# Redesigning a minibinder against a Pantoea response regulator receiver protein

The target is a response regulator receiver protein from Pantoea, a member of the family that relays signals in bacterial two-component systems.

Target sequence: MSAKIWLVDDDTPLRESIAFLLKTLGYEVVDFAELGGFEACTPEPEAEPFSGCLLLDVPLADFNGPGWLEENKQRHPLLPVIIMDDHDIPEAYRQDAFAAFTKPLDVEQLLESIKQAMAESARRVEGWRSG

Its binding site is a largely helical surface bordered by loops, and the starting binder is a helical miniprotein of 78 residues.

Starting binder sequence: NEEIEERYLREARKILIKIFMRFDNDDELALKLIREFIDFLEKEGFEDSEKARNILKFFRRQEKYLEKRIEEKKKEKQ

Modelled complex:
Amino acid sequence: MSAKIWLVDDDTPLRESIAFLLKTLGYEVVDFAELGGFEACTPEPEAEPFSGCLLLDVPLADFNGPGWLEENKQRHPLLPVIIMDDHDIPEAYRQDAFAAFTKPLDVEQLLESIKQAMAESARRVEGWRSG
Amino acid sequence: NEEIEERYLREARKILIKIFMRFDNDDELALKLIREFIDFLEKEGFEDSEKARNILKFFRRQEKYLEKRIEEKKKEKQ
């Protein structure tokens, strides 16, 4: 399975703009308006776990914070999470997320963080395949 | 022409960075910039490119979303 950027954002113009930007930079992007859409995606049994990067633009319906991040880490161990939030990022998010940003974002910092998350996912994939 | 398409992609990205990746919530400025870019694209006459048509379609979609959101905000303040 090829690495993807997975995007969850309930602000349709913003979500579509982020996806458009990333696609024009060469990334494969799958986006969802709701967290439930992402949660419904599961790898086939015995298939390689999802890899790439999850961009999570909070607040979101059904996102309960640290609990969700901890459970997601179990479900998708090869998939680093970047959080974007309008408000100060709680310390608990920083423990389970690859990166966390308070808006407004510097686009260059966001793109660099995505690049780093994709590289981290590739390292995790190599470790998984070797084990 | 691929060089022209790549130029339009670069300009589209610059506009989106100004409007959405900063997350500054100024919908009226965003709408103004989108409309100016739509006018630019239409004057350049790039109709035979699928990529260029998709860029225009994308920006028209964002225009409609922003128009609706601005109108809704005006009704809430009244």

On the target, the acidic D11 and E16 lie near P13 at one end of the site. Further along, the small polar S17 leads into a mostly hydrophobic stretch of I18, F20, L21, T24 and L25. The binder covers this surface with helices 1 and 3.

All structures here are computed models, and all binding outcomes are predicted from them, not measured. Each candidate is made from the incumbent, the best design so far, and compared with it. Residues below belong to the binder unless marked as the target's.

## 1. L16Q+R22H+R69K

Q: In helix 1, L16 rests on target F20 and R22 grazes target P104. In helix 3, R69 forms a salt bridge with target D11. What does replacing all three do?

A: Predicted affinity decreases sharply, and no reliable binding pose emerges. A polar glutamine may be a poor partner for the target's aromatic ring, although its effect is not isolated.

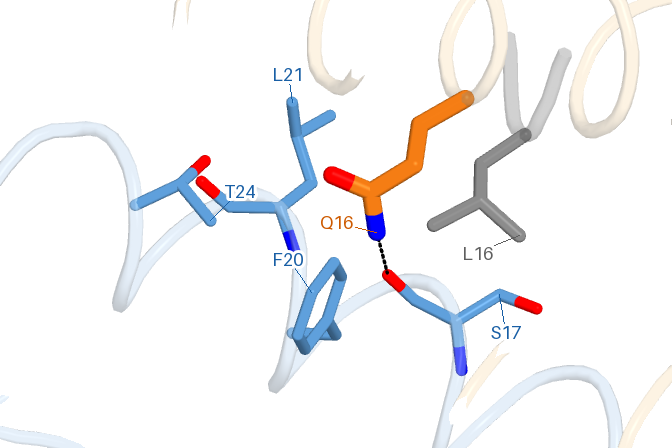
L16Q, with the old side chain in gray, the new one in orange, and target S17, F20, L21 and T24 in blue. Dashes in these pictures mark polar contacts in a single prediction; the discussion ignores those that don't recur across predictions.

## 2. L9R+Q62R+Y65W

Q: L9 in helix 1 touches target T24. In helix 3, Q62 hydrogen-bonds to target E16 and Y65 covers target T12 and P13. How do larger side chains fare?

A: They are expected to hurt badly, and the binder's placement becomes uncertain. Arginine could in principle pair with target E16, but the combined bulk may crowd the interface.

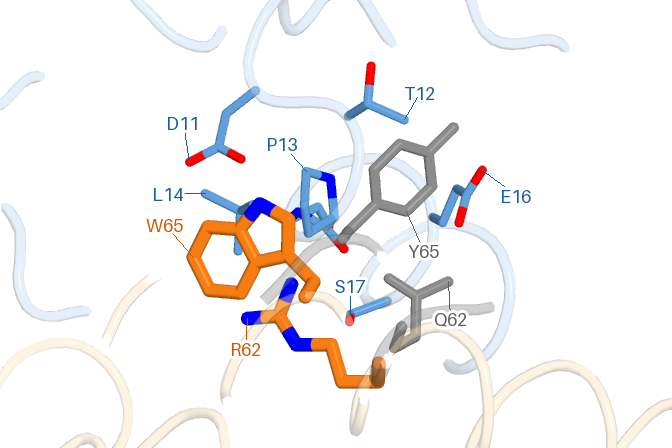
Y65W+Q62R beside target D11, T12, P13 and E16.

## 3. L16V+R69K

Q: What if the leucine against target F20 shortens to valine, while the arginine paired with target D11 becomes lysine?

A: Predicted affinity increases, and this candidate becomes the incumbent. V16 touches target S17 and F20, and I55 joins it against that ring. K69 has no stable partner, while binder F20 leaves target L14 and R61 keeps only its salt bridge to target E16. A compact hydrophobic residue at 16 may let the helices settle better. Since R69K also appears in candidate 1, that loss probably owes more to L16Q or R22H.

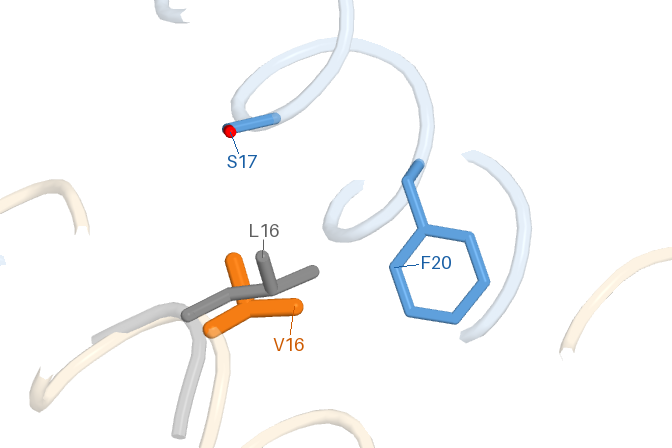
L16V beside target S17 and F20.

## 4. R13M+F20I+F59V

Q: R13 in helix 1 lies along target L21, T24 and L25, hydrogen-bonding to the threonine's side chain and backbone. Binder F20 meets target S17, and F59 skims target F20. What follows when all three become aliphatic?

A: Computed binding goes down steeply, with no dependable pose. Methionine cannot reproduce arginine's hydrogen bonds, which is one possible cost, but the three effects cannot be separated.

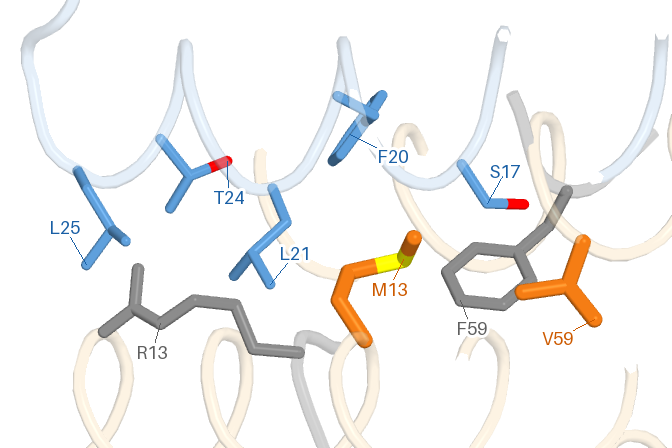
R13M+F59V near target F20, L21, T24 and L25.

## 5. F20L+R22K+R61Y

Q: Binder F20 contacts target S17, R22 brushes target L105 and V107, and R61 in helix 3 pairs with target E16. How does this combination compare?

A: It is predicted to be strongly deleterious, leaving the complex poorly defined. Tyrosine has no positive charge to offer the glutamate, so losing that salt bridge plausibly contributes.

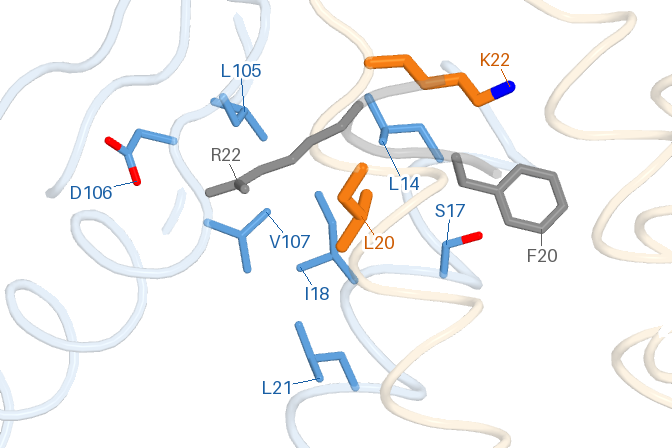
F20L+R22K near target S17, L105 and V107.

## 6. A12M+M21L+Y65I

Q: A12 sits against target F20, and M21 against target I18, L21 and V107. Y65 covers target T12, P13 and E16, hydrogen-bonding to the last. What does reshaping these contacts do?

A: Predicted affinity is far lower, and the binder finds no convincing position. One suspect is A12M, which puts a long side chain where there may be room only for a small one.

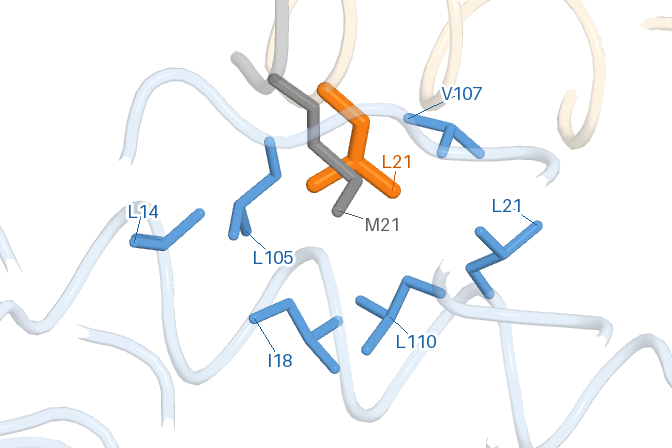
M21L near target I18, L21 and V107.

## 7. L9A+F20I+F58L

Q: L9 touches target T24, binder F20 touches target S17, and F58 in helix 3 spans target E16, S17 and F20. What happens when each gets smaller?

A: The mutations are expected to hurt greatly, and no trustworthy pose results. Trimming L9 and removing the broad ring of F58 may take too much packing surface from both helices.

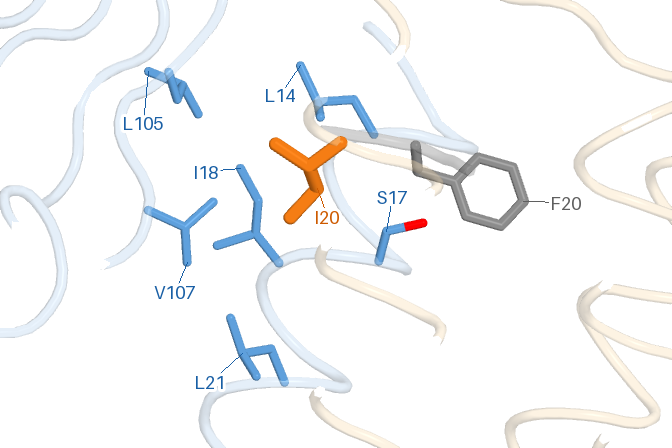
F20I near target L14, S17, I18 and L21.

## 8. R13Y+M21I+Y65I

Q: Tyrosine replaces the arginine bonded to target T24. Isoleucines replace M21, against target I18, L21 and V107, and Y65, over target T12, P13 and E16. Which way does the prediction move?

A: Computed binding goes down a long way, without a clear bound arrangement. A rigid ring and a branched chain may fit less readily than the flexible arginine and methionine.

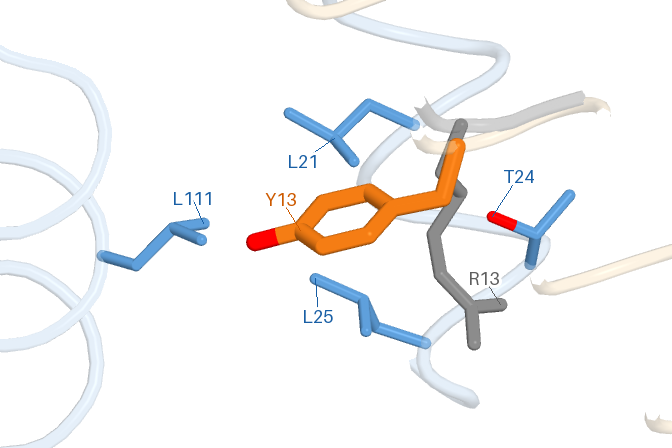
R13Y near target L21, T24 and L25.

## 9. R13H+Y65L

Q: R13 hydrogen-bonds to target T24, and Y65 to target E16. What do histidine and leucine make of these positions?

A: The pair is predicted to be neutral, so the incumbent stays. H13 touches target L21 and L25 and hydrogen-bonds to target T24. L65 keeps contact with target P13, while R61 regains packing against target E16. Neither original side chain seems indispensable when its replacement preserves part of its role.

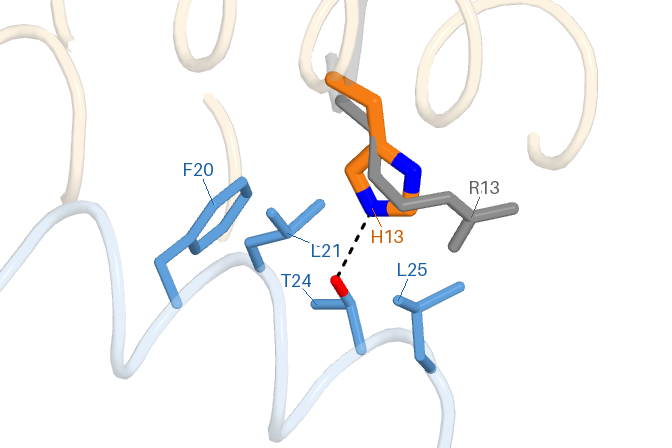
R13H beside target L21, T24 and L25.

## 10. R13M+F58L

Q: R13 lies across target L21, T24 and L25, and F58 across target E16, S17 and F20. How do these two previously seen mutations behave together?

A: Predicted affinity decreases greatly, and the pose is unresolved. Losing polar bonding at 13, aromatic surface at 58, or both may be responsible.

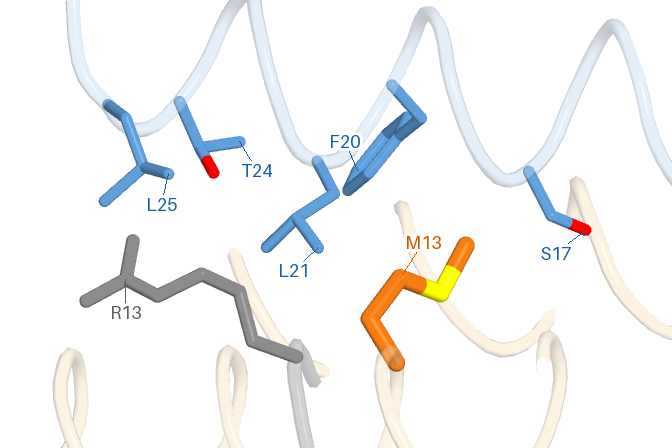
R13M near target F20, L21, T24 and L25.

## 11. V16I+R61I+Y65L

Q: V16 contacts target S17 and F20, while R61 and Y65 both make polar interactions with target E16. What comes of making this set more hydrophobic?

A: It is predicted to be highly deleterious, with no credible docking. Y65L is tolerated in candidate 9, so suspicion falls on extra bulk at 16 or on depriving the target glutamate of its charged partner.

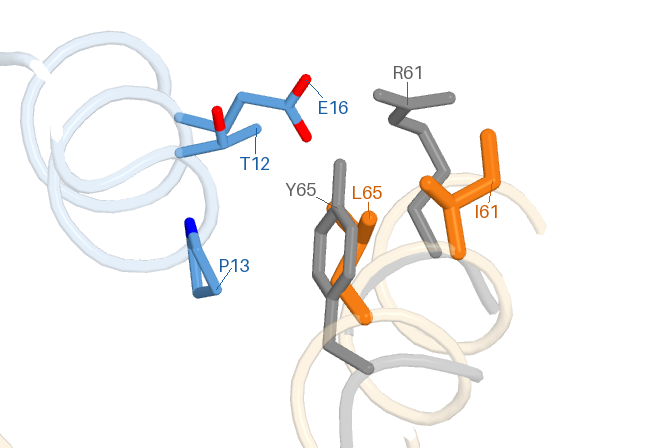
Y65L+R61I near target T12, P13 and E16.

## 12. R13E+I17V+F20Y

Q: Along helix 1, R13 bonds to target T24, I17 nestles against target L21 and V107, and binder F20 meets target S17. What do a reversed charge, a shorter branch and an added hydroxyl bring?

A: Predicted affinity is much lower, and the binder cannot be placed reliably. Glutamate cannot donate arginine's hydrogen bonds, and the other mutations may disturb hydrophobic packing.

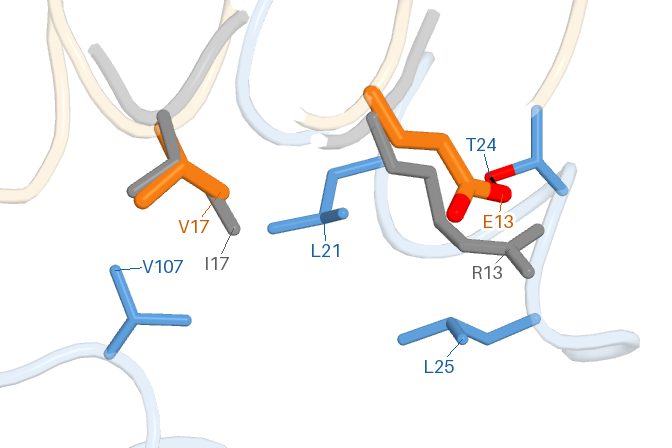
R13E+I17V near target L21, T24, L25 and V107.

## 13. F20L+Q62L

Q: Binder F20 leans on target S17, and Q62 hydrogen-bonds to target E16. What if both become leucine?

A: Computed binding goes down. L20 reaches target S17, I18 and V107, and L62 touches target P13, but the binder shifts and R13 loses its hydrogen bond to the side chain of target T24. The new packing apparently fails to offset the altered pose and lost polar contacts.

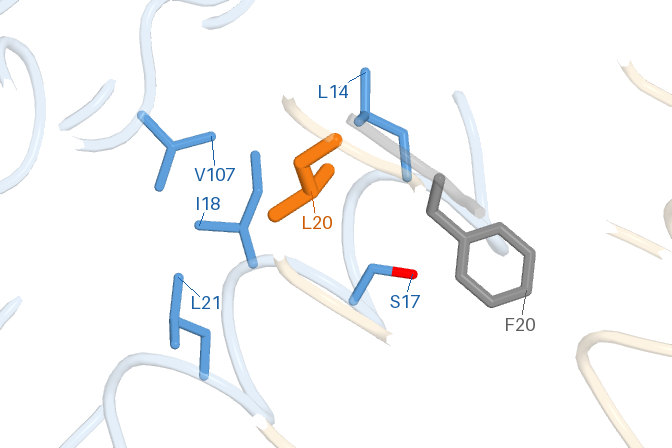
F20L beside target S17, I18 and V107.

## 14. I19V+F20I

Q: I19 has no lasting contact with the target, and its neighbor F20 rests on target S17. How does changing these adjacent helix 1 residues turn out?

A: It is expected to help, and both mutations pass into the new incumbent. V19 still lacks a stable contact, but I20 fits among target L14, S17, I18, L105 and V107, and F23 gains target P13. The gain comes despite R13 losing its bond to the side chain of target T24 and D24 approaching the like-charged target D11.

Isoleucine's branched shape probably suits this hydrophobic pocket better than a flat ring. If so, the accompanying mutations in candidates 4 and 7 mask its value.

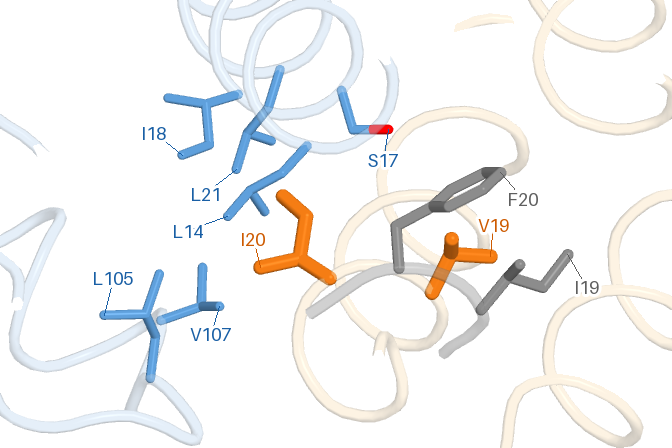
F20I+I19V beside target L14, S17, I18, L105 and V107.

## 15. F23V+Q62L+Y65S

Q: Loop residue F23 touches target P13 and L14, Q62 bonds to target E16, and Y65 covers target T12 and P13. What follows from replacing both rings and the amide?

A: Predicted affinity is higher, making this the incumbent. V23 only grazes the target and F58 leaves target S17, but L62, S65, L66 and K69 gather around target P13. S65 hydrogen-bonds to target E16, and R61 adds packing there. Removing the rings may let helix 3 close over the proline, with serine taking on glutamine's polar role.

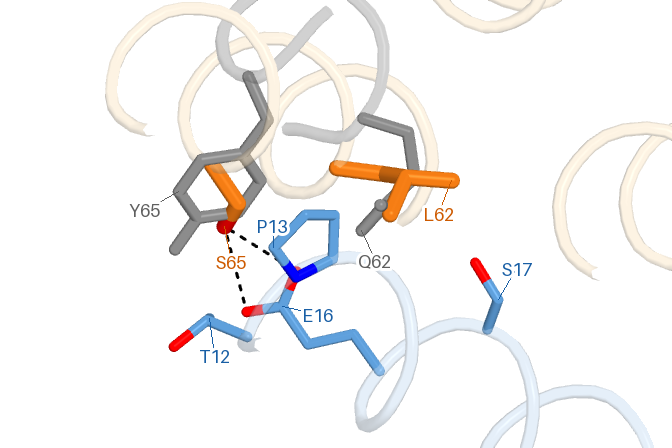
Y65S+Q62L beside target T12, P13 and E16.

## 16. M21Y+N25L

Q: M21 now only skims target P104, L105 and V107, and loop residue N25 brushes target P104. What do tyrosine and leucine do at this edge?

A: Predicted affinity is about unchanged, and neither mutation is kept. Y21 rests on target P104, while L25 finds no steady partner. The exchange of peripheral contacts seems to be roughly even.

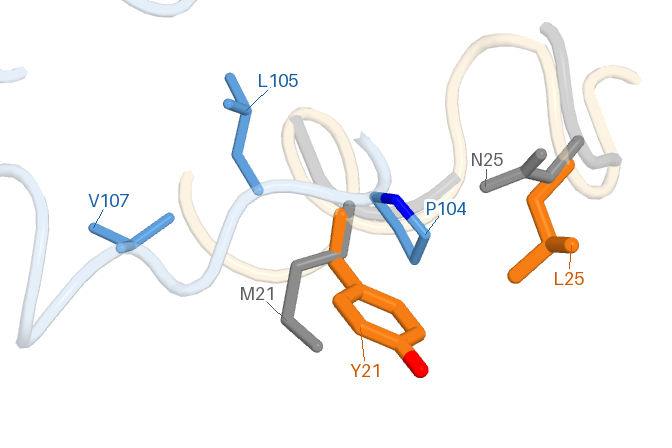
M21Y+N25L near target P104, L105 and V107.

## 17. M21F+N25I+L41S

Q: The same two residues near target P104 change again, along with L41, a helix 2 residue with no persistent target contact. What is the result?

A: Computed binding goes down sharply. F21 nevertheless reaches target L105, D106, V107 and L110, and I55 touches target F20, so the contacts do not explain the loss. Serine at 41 may weaken the binder's own hydrophobic core.

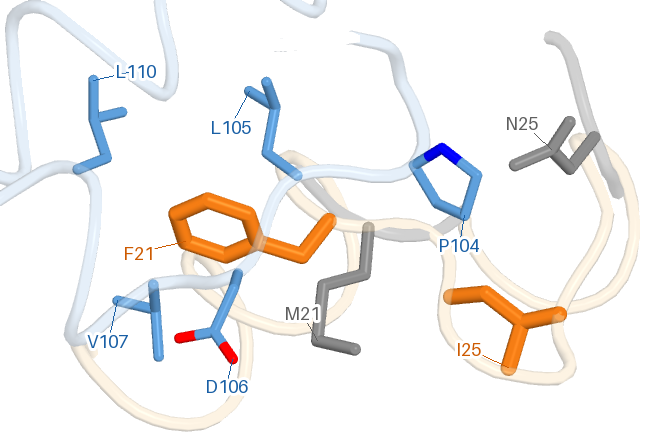
M21F+N25I near target P104, L105, V107 and L110.

## 18. E2K+F40Y

Q: Neither E2 in helix 1 nor F40 in helix 2 steadily touches the target. What do a charge reversal and an extra hydroxyl do here?

A: They are predicted to be neutral, and the incumbent stands. Both new residues remain outside the interface, which probably explains the tolerance.

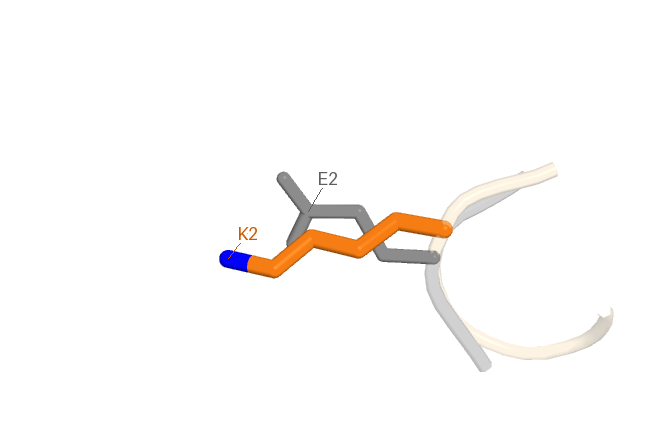
E2K, with no target residue close enough to be drawn.

## 19. A12G+V19K+F58A

Q: A12 and F58 both contact target F20, F58 also meets target E16, and V19 lightly brushes target S17. How do two truncations and a lysine fare?

A: Predicted affinity decreases steeply. G12 hardly reaches target F20, A58 keeps that contact but loses target E16, and K19 only grazes target P13 and S17. R13 also loses its hydrogen bond to the backbone of target T24. Thinner packing and a helix-loosening glycine likely outweigh any relief from D24 moving away from target D11.

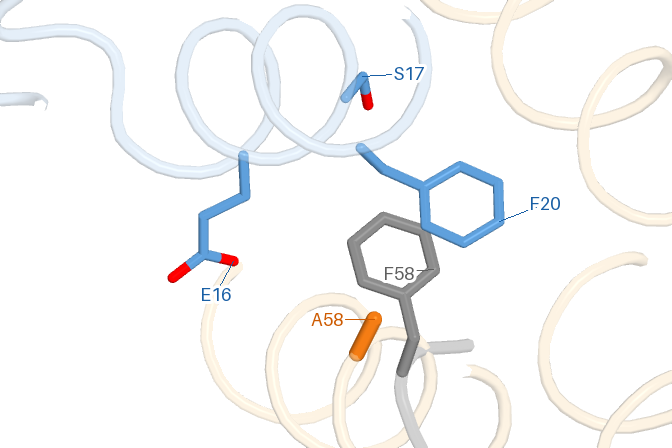
F58A beside target E16, S17 and F20.

## The final design and what the target wants

Candidate 15 is the best overall, carrying L16V+I19V+F20I+F23V+Q62L+Y65S+R69K. Its predicted affinity is far higher than the starting binder's, and its interface is modeled with confidence.

Final binder sequence: NEEIEERYLREARKIVIKVIMRVDNDDELALKLIREFIDFLEKEGFEDSEKARNILKFFRRLEKSLEKKIEEKKKEKQ

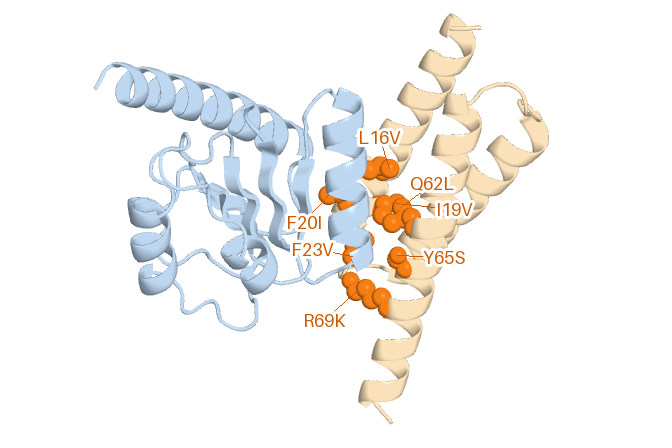
The final complex, with the target in pale blue, the binder in pale orange, and side chains that differ from the start as orange spheres.

On helix 1, the predictions favor compact hydrophobic side chains: A12 and V16 against target F20, I17 against target L21 and V107, and I20 in the pocket lined by target L14, I18, L21, L105 and V107. L9 covers target T24. Position 13 appears to need a residue that both fits against the target's leucines and hydrogen-bonds to target T24, as arginine and histidine do.

On helix 3, they favor aromatic F58 beside target F20, positive R61 and a hydrogen-bond donor such as S65 for target E16, and L62 and L66 around target P13. In the final model, K69 also forms a salt bridge with target D11. D24 remains near the like-charged target D11 and D86, a possible weakness that no candidate mutates.

The predictions argue against shrinking F58, removing the charge at 61, replacing A12 with glycine or a long side chain, and placing polar residues at 16 or 41. Each of these cautions is an inference from mutations made in combination. Overall, the modeled target favors closely fitted hydrophobic packing, with polar partners kept for its E16 and T24.